# Mutating a minibinder against a Brevundimonas VapC toxin

The target was a type II toxin-antitoxin system VapC family toxin from Brevundimonas.

Target sequence: MTGYVIDASVFIAGLVEEDQTQTARALLIDAEVSGAVAPGHVLLEVMNGLLMKERRGFIDRAYREEALNRFLGYGLRLDTARQPGAAHRRTMDLADRHGLTVYDAAYLELAQREGLVLGSLDKALRRAALALGVDIAPR

Starting binder: MDELLAGLPPRARRTVRWILELYADDVGDPSYRPDFVELVANALRRLSGMTEERAERVARRLWAELAKEVRRR

All structures here were modeled, so every effect on binding is a prediction rather than a measurement.

## R11M and Y32V

The first variant combined R11M in binder helix 2 with Y32V in helix 3, and predicted affinity was essentially unchanged. The starting design had no reliable binding pose, and neither new side chain found a consistent partner on the target. The starting design remained the baseline.

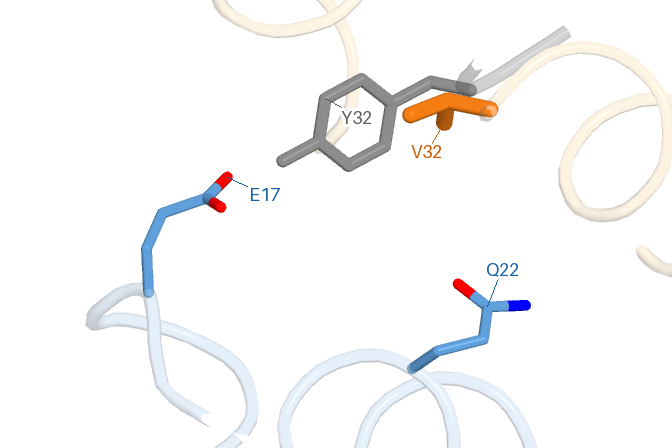
Binder mutation Y32V with target E17 and Q22, showing the old side chain in gray, the new one in orange and target residues in blue. Here and below, any dashes link polar atoms that lie close in one sampled model; the text follows the consensus of the predictions, so the two can differ.

## I19F and L22Y

Placing two aromatics on helix 2, I19F and L22Y, lowered predicted affinity. The binder could not be placed reliably before or after the change, so no contact explained the drop. Both mutations were discarded.

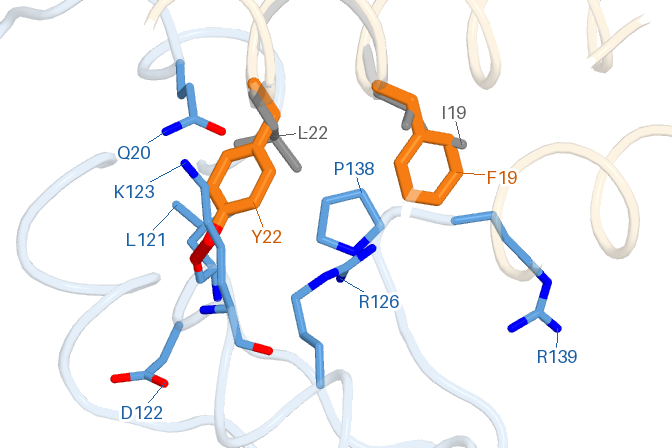
L22Y and I19F, with the old binder overlaid on the new pose, shown with target residues including Q20, D122, K123 and R126.

## T15I

With T15I on helix 2, predicted affinity was higher. The binder now settled into a defined pose, with I15 resting against target E32. Isoleucine is branched like threonine but larger and fully nonpolar, which probably suited the hydrocarbon portion of the glutamate side chain. This single mutant became the baseline.

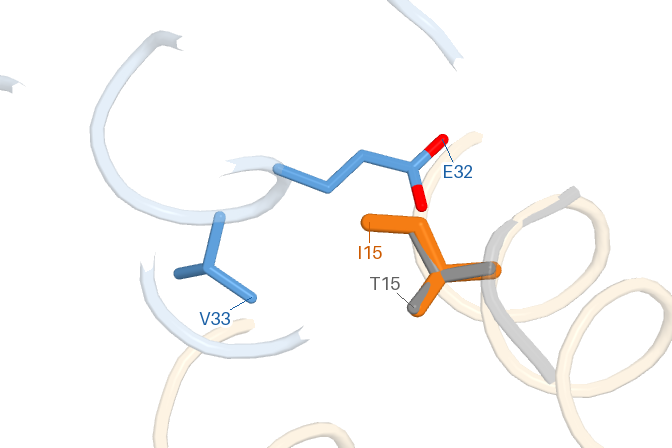
T15I shown with target E32 and V33.

## L22W

L22W, also on helix 2, gave much lower predicted affinity. In the baseline, binder L22 lay against target R25, whose long aliphatic stem offers a surface for nonpolar packing. With tryptophan there, the pose became uncertain. The indole was plausibly too bulky for the space, and leucine stayed.

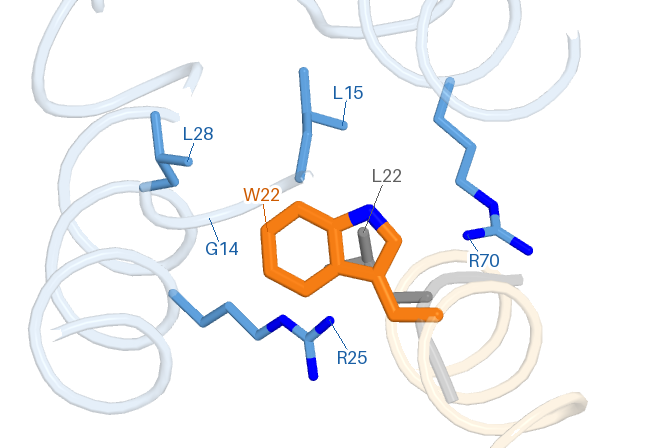
L22W shown with target G14, L15, R25, L28 and R70.

## Y23F and L47A

Predicted affinity fell sharply when Y23F on helix 2 was paired with L47A on helix 3. Binder Y23 had hydrogen-bonded to target Q22 and leaned on R25, while binder L47 had covered target V33. The variant removed a hydroxyl at one site and most of a hydrophobic side chain at the other, and no dependable pose remained. Either loss could have been responsible, and neither mutation was kept.

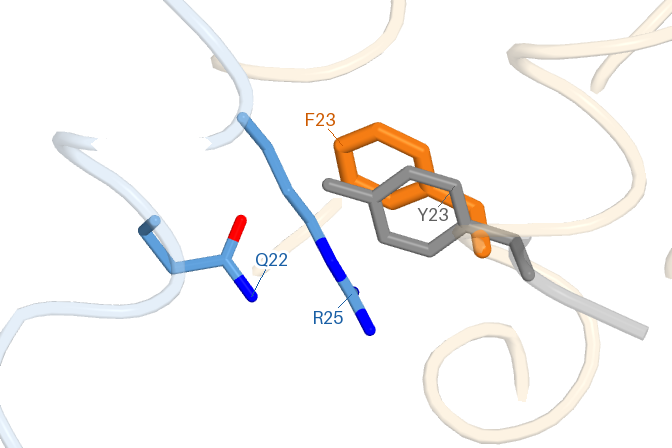
Y23F shown with target Q22 and R25.

## E21M

E21M on helix 2 left predicted affinity about level with the baseline. Binder E21 had formed a backbone hydrogen bond with target R70, an interaction that methionine preserved. M21 also packed against that arginine, but the added contact brought no clear benefit. Glutamate's charge therefore seemed dispensable, although the baseline did not change.

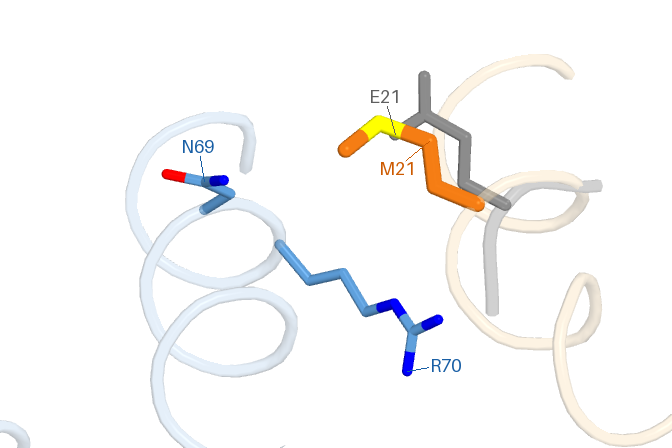
E21M shown with target N69 and R70.

## I15N

Changing the helix 2 isoleucine to asparagine, I15N, made predicted affinity far lower. Binder I15 had packed against target E32, whereas N15 left the binder without a well-defined placement. Both polar residues seen here, threonine and asparagine, thus failed to give a reliable pose, suggesting that this spot needed a nonpolar surface. I15 was retained.

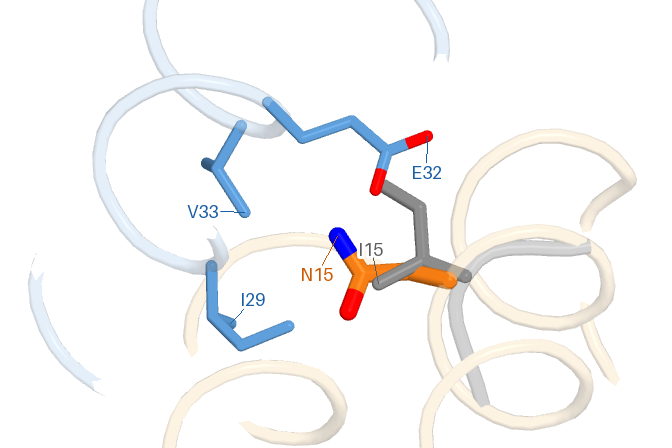
I15N, with the variant overlaid on the earlier pose, shown with target I29, E32 and V33.

## Y23Q

For Y23Q, predicted affinity was much lower than the baseline's. Glutamine could in principle replace the hydrogen bond from binder Y23 to target Q22, but it has no broad ring to lay against target R25. The pose was no longer dependable, which suggested that hydrogen-bonding ability alone was insufficient. The mutation was dropped.

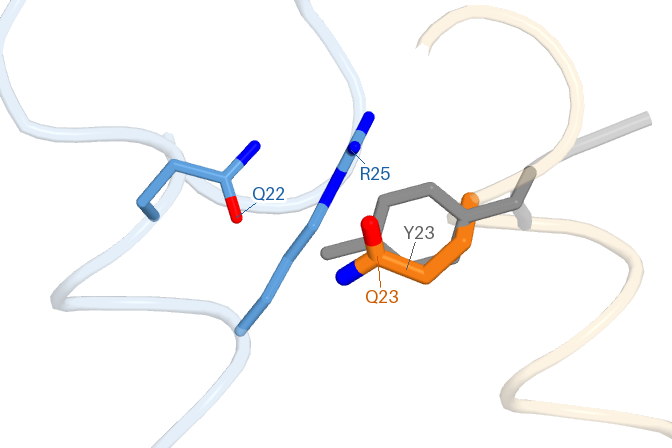
Y23Q shown with target Q22 and R25.

## Y23E

Y23E likewise brought a large drop in predicted affinity. A carboxylate might seem a natural partner for target R25, yet no reliable pose emerged to replace the one in which tyrosine contacted Q22 and R25. Together with Y23Q, this pointed to a need for tyrosine's size and shape that an opposite charge could not meet. Y23 stayed.

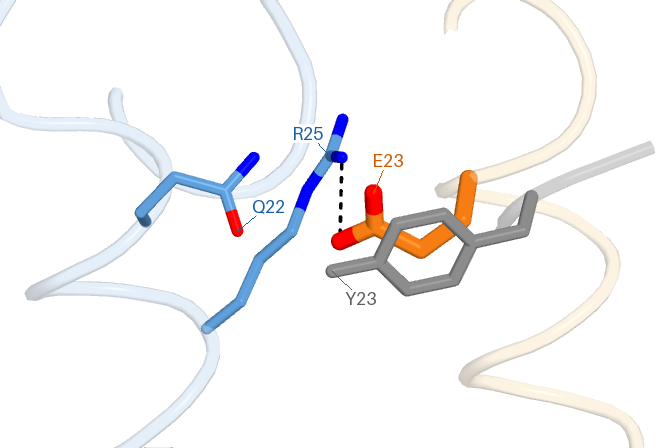
Y23E shown with target Q22 and R25.

## R11K and E21H

Two helix 2 mutations, R11K and E21H, together raised predicted affinity. Binder R11 had hydrogen-bonded to the backbone of target E32 and V33, and lysine kept only the V33 bond. H21 preserved the backbone hydrogen bond with target R70, added a hydrogen bond to E66, and packed against N69 and R70. Elsewhere, binder I15 gained contact with target V33, while binder Y32 stopped packing against target E17.

Histidine offers both a flat face and polar nitrogens, and replacing glutamate removed a negative charge near target E66. That made E21H an appealing explanation, but neither mutation was tested alone. Both entered the baseline.

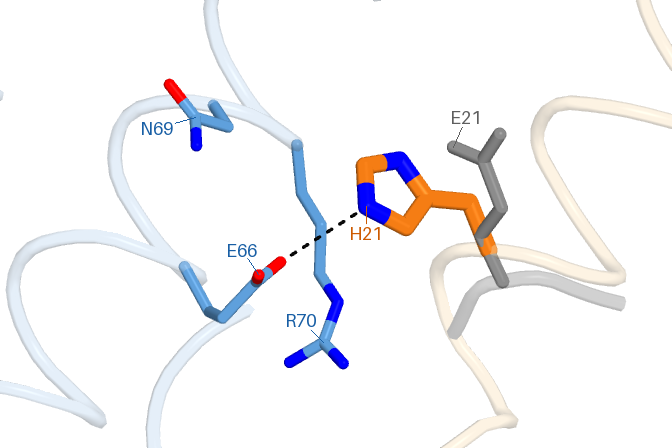
E21H shown with target E66, N69 and R70.

## D26E and A43V

Predicted affinity was higher again with D26E on helix 2 and A43V on helix 3. Binder D26 had formed a salt bridge with target R25 while sitting close to the like-charged target E17. The longer glutamate kept the bridge without that close approach. Binder A43 had only grazed target V33, and valine lightly brushed both I29 and V33. Binder W18 meanwhile lost contact with target L28.

Reduced repulsion, slightly fuller hydrophobic packing or both could have accounted for the gain. The pair was carried forward as the baseline.

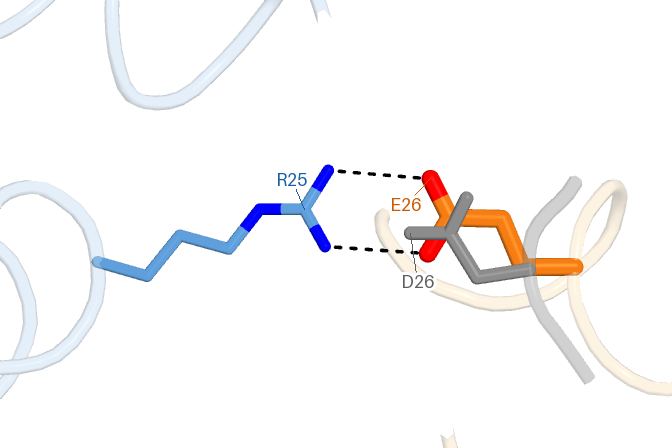
D26E shown with target R25.

## D35N and R61E

Combining D35N on helix 3 with R61E on helix 4 made little difference to predicted affinity. N35 packed against target Q22 as aspartate had, and added a backbone hydrogen bond with it. Binder position 61 had no lasting target contact with either charge. Binder W18 also regained target L28, but these additions yielded no net advantage, and the baseline stood.

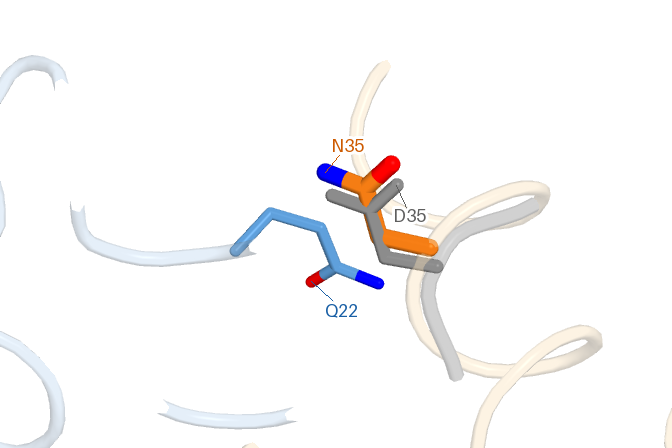
D35N shown with target Q22.

## V40L

V40L on helix 3 lowered predicted affinity substantially. Neither valine nor leucine made steady contact with the target, so direct contacts did not explain the result. The neighboring binder residue L39 lost its packing against target R25, while binder W18 gained target L28. The larger side chain may have disturbed the packing between the binder's own helices, shifting the binding face. V40 was retained.

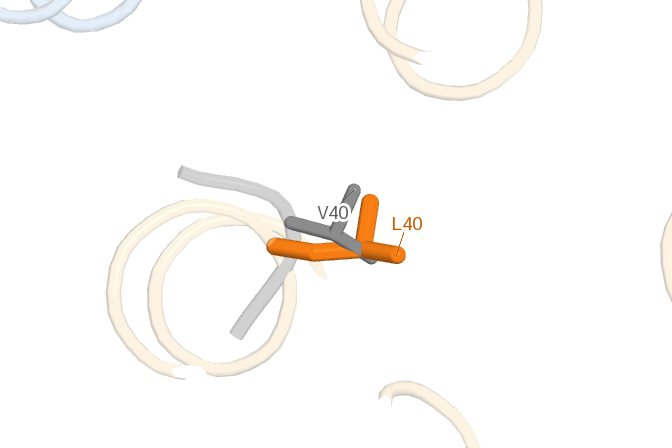
V40L, with no target residue close enough to be drawn.

## L22E and E26Q

With L22E and E26Q on helix 2, predicted affinity was far lower. Both original residues had engaged target R25, L22 through packing and E26 through a salt bridge. The variant effectively moved the negative charge one helical turn and gave up the leucine, leaving no trustworthy pose. The two effects could not be separated, and both mutations were set aside.

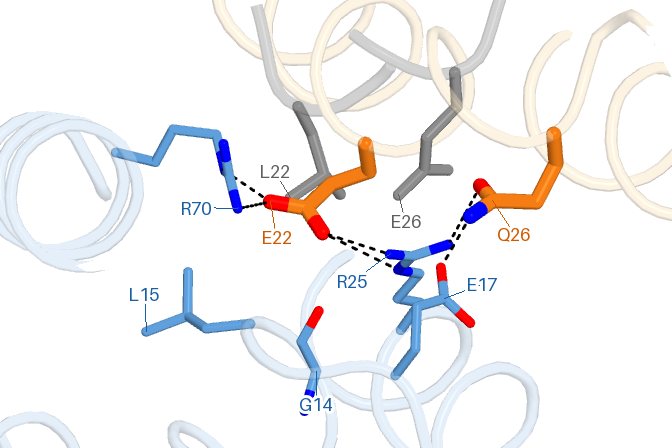
L22E and E26Q shown with target G14, L15, E17, R25 and R70.

## E26D and D35H

Predicted affinity stayed roughly the same for E26D on helix 2 with D35H on helix 3. Restoring aspartate kept the salt bridge to target R25 but brought back the close approach to target E17. H35 packed against target Q22 much as D35 had, and binder H21 lost contact with target N69.

This cautioned against crediting the earlier gain to D26E alone, although D35H could have masked a cost of the reversion. The baseline kept E26 and D35.

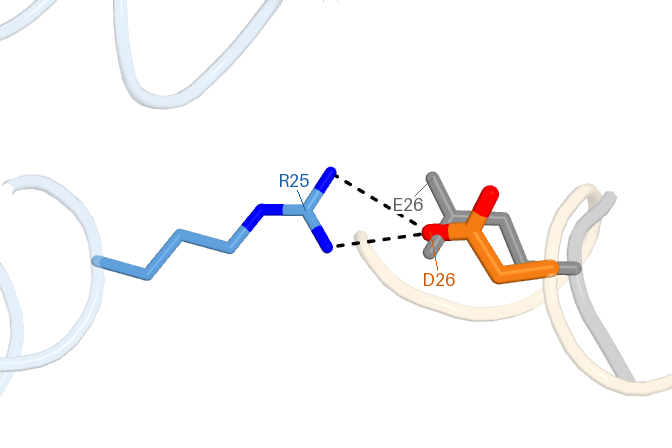
E26D shown with target R25.

## L22E and R46E

Pairing L22E on helix 2 with R46E on helix 3 made predicted affinity much lower, and the pose again became uncertain. Binder L22 had packed against target R25. Binder R46 had formed a salt bridge with target D30, lain against V33 and hydrogen-bonded to S34, so reversing its charge probably turned attraction to D30 into repulsion. L22E appeared in both this variant and the one with E26Q, which made it suspect, but it was never isolated. Neither mutation was adopted.

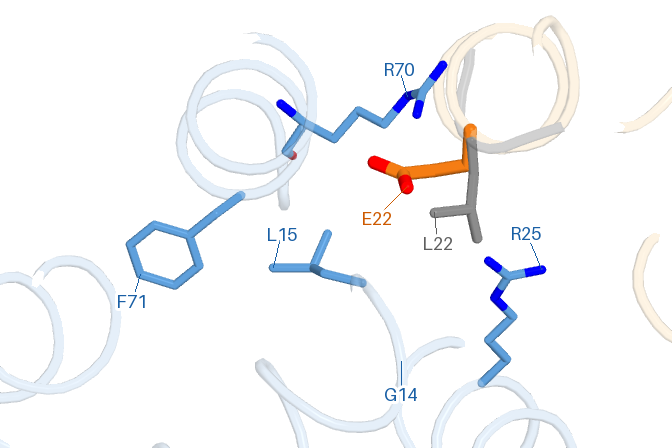
L22E, with the variant overlaid on the earlier pose, shown with target G14, L15, R25, R70 and F71.

## The best design and what the target wants

The best design carried R11K, T15I, E21H, D26E and A43V. Its predicted affinity was far higher than the starting binder's, and its interface was modeled with confidence.

Final binder: MDELLAGLPPKARRIVRWILHLYADEVGDPSYRPDFVELVANVLRRLSGMTEERAERVARRLWAELAKEVRRR

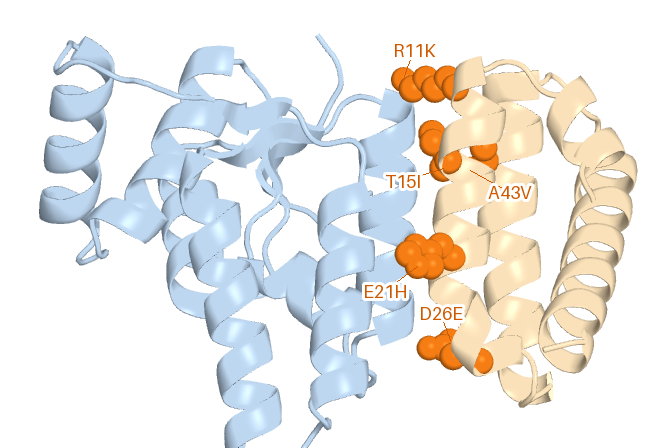
The whole final complex, with the target in pale blue, the binder in pale orange and side chains that differ from the start as orange spheres.

The predictions favored nonpolar coverage of the target helix running from Q22 to S34, supplied by binder helices 2 and 3. The clearest single gain came from isoleucine at binder position 15, which ended up against target E32 and V33. Binder L47 also covered V33, while binder W18, I19 and L39 gathered around target I29, with W18 reaching G73 and Y74. W18 and L39 were never mutated, so their roles rested on modeled contacts alone.

Target R25 was best served by both packing and charge: leucine at binder position 22, tyrosine at 23, and an acid at 26, where aspartate and glutamate both formed the salt bridge. Other polar partners flanked the nonpolar patch. Binder R46 and N42 engaged target D30, binder K11 bonded to the backbone of target V33, and binder Y32 bonded to target E17. Binder H21 reached target E66, N69 and R70, and binder D25 paired with R70. Positions 35 and 61 appeared tolerant of change.

The predictions argued against small polar residues at binder position 15, tryptophan at 22, glutamine or glutamate at 23, and leucine at 40, even though that position did not steadily touch the target. With less certainty, because the mutations came in pairs, they also disfavored acids at 22 and 46 and trimming L47 to alanine.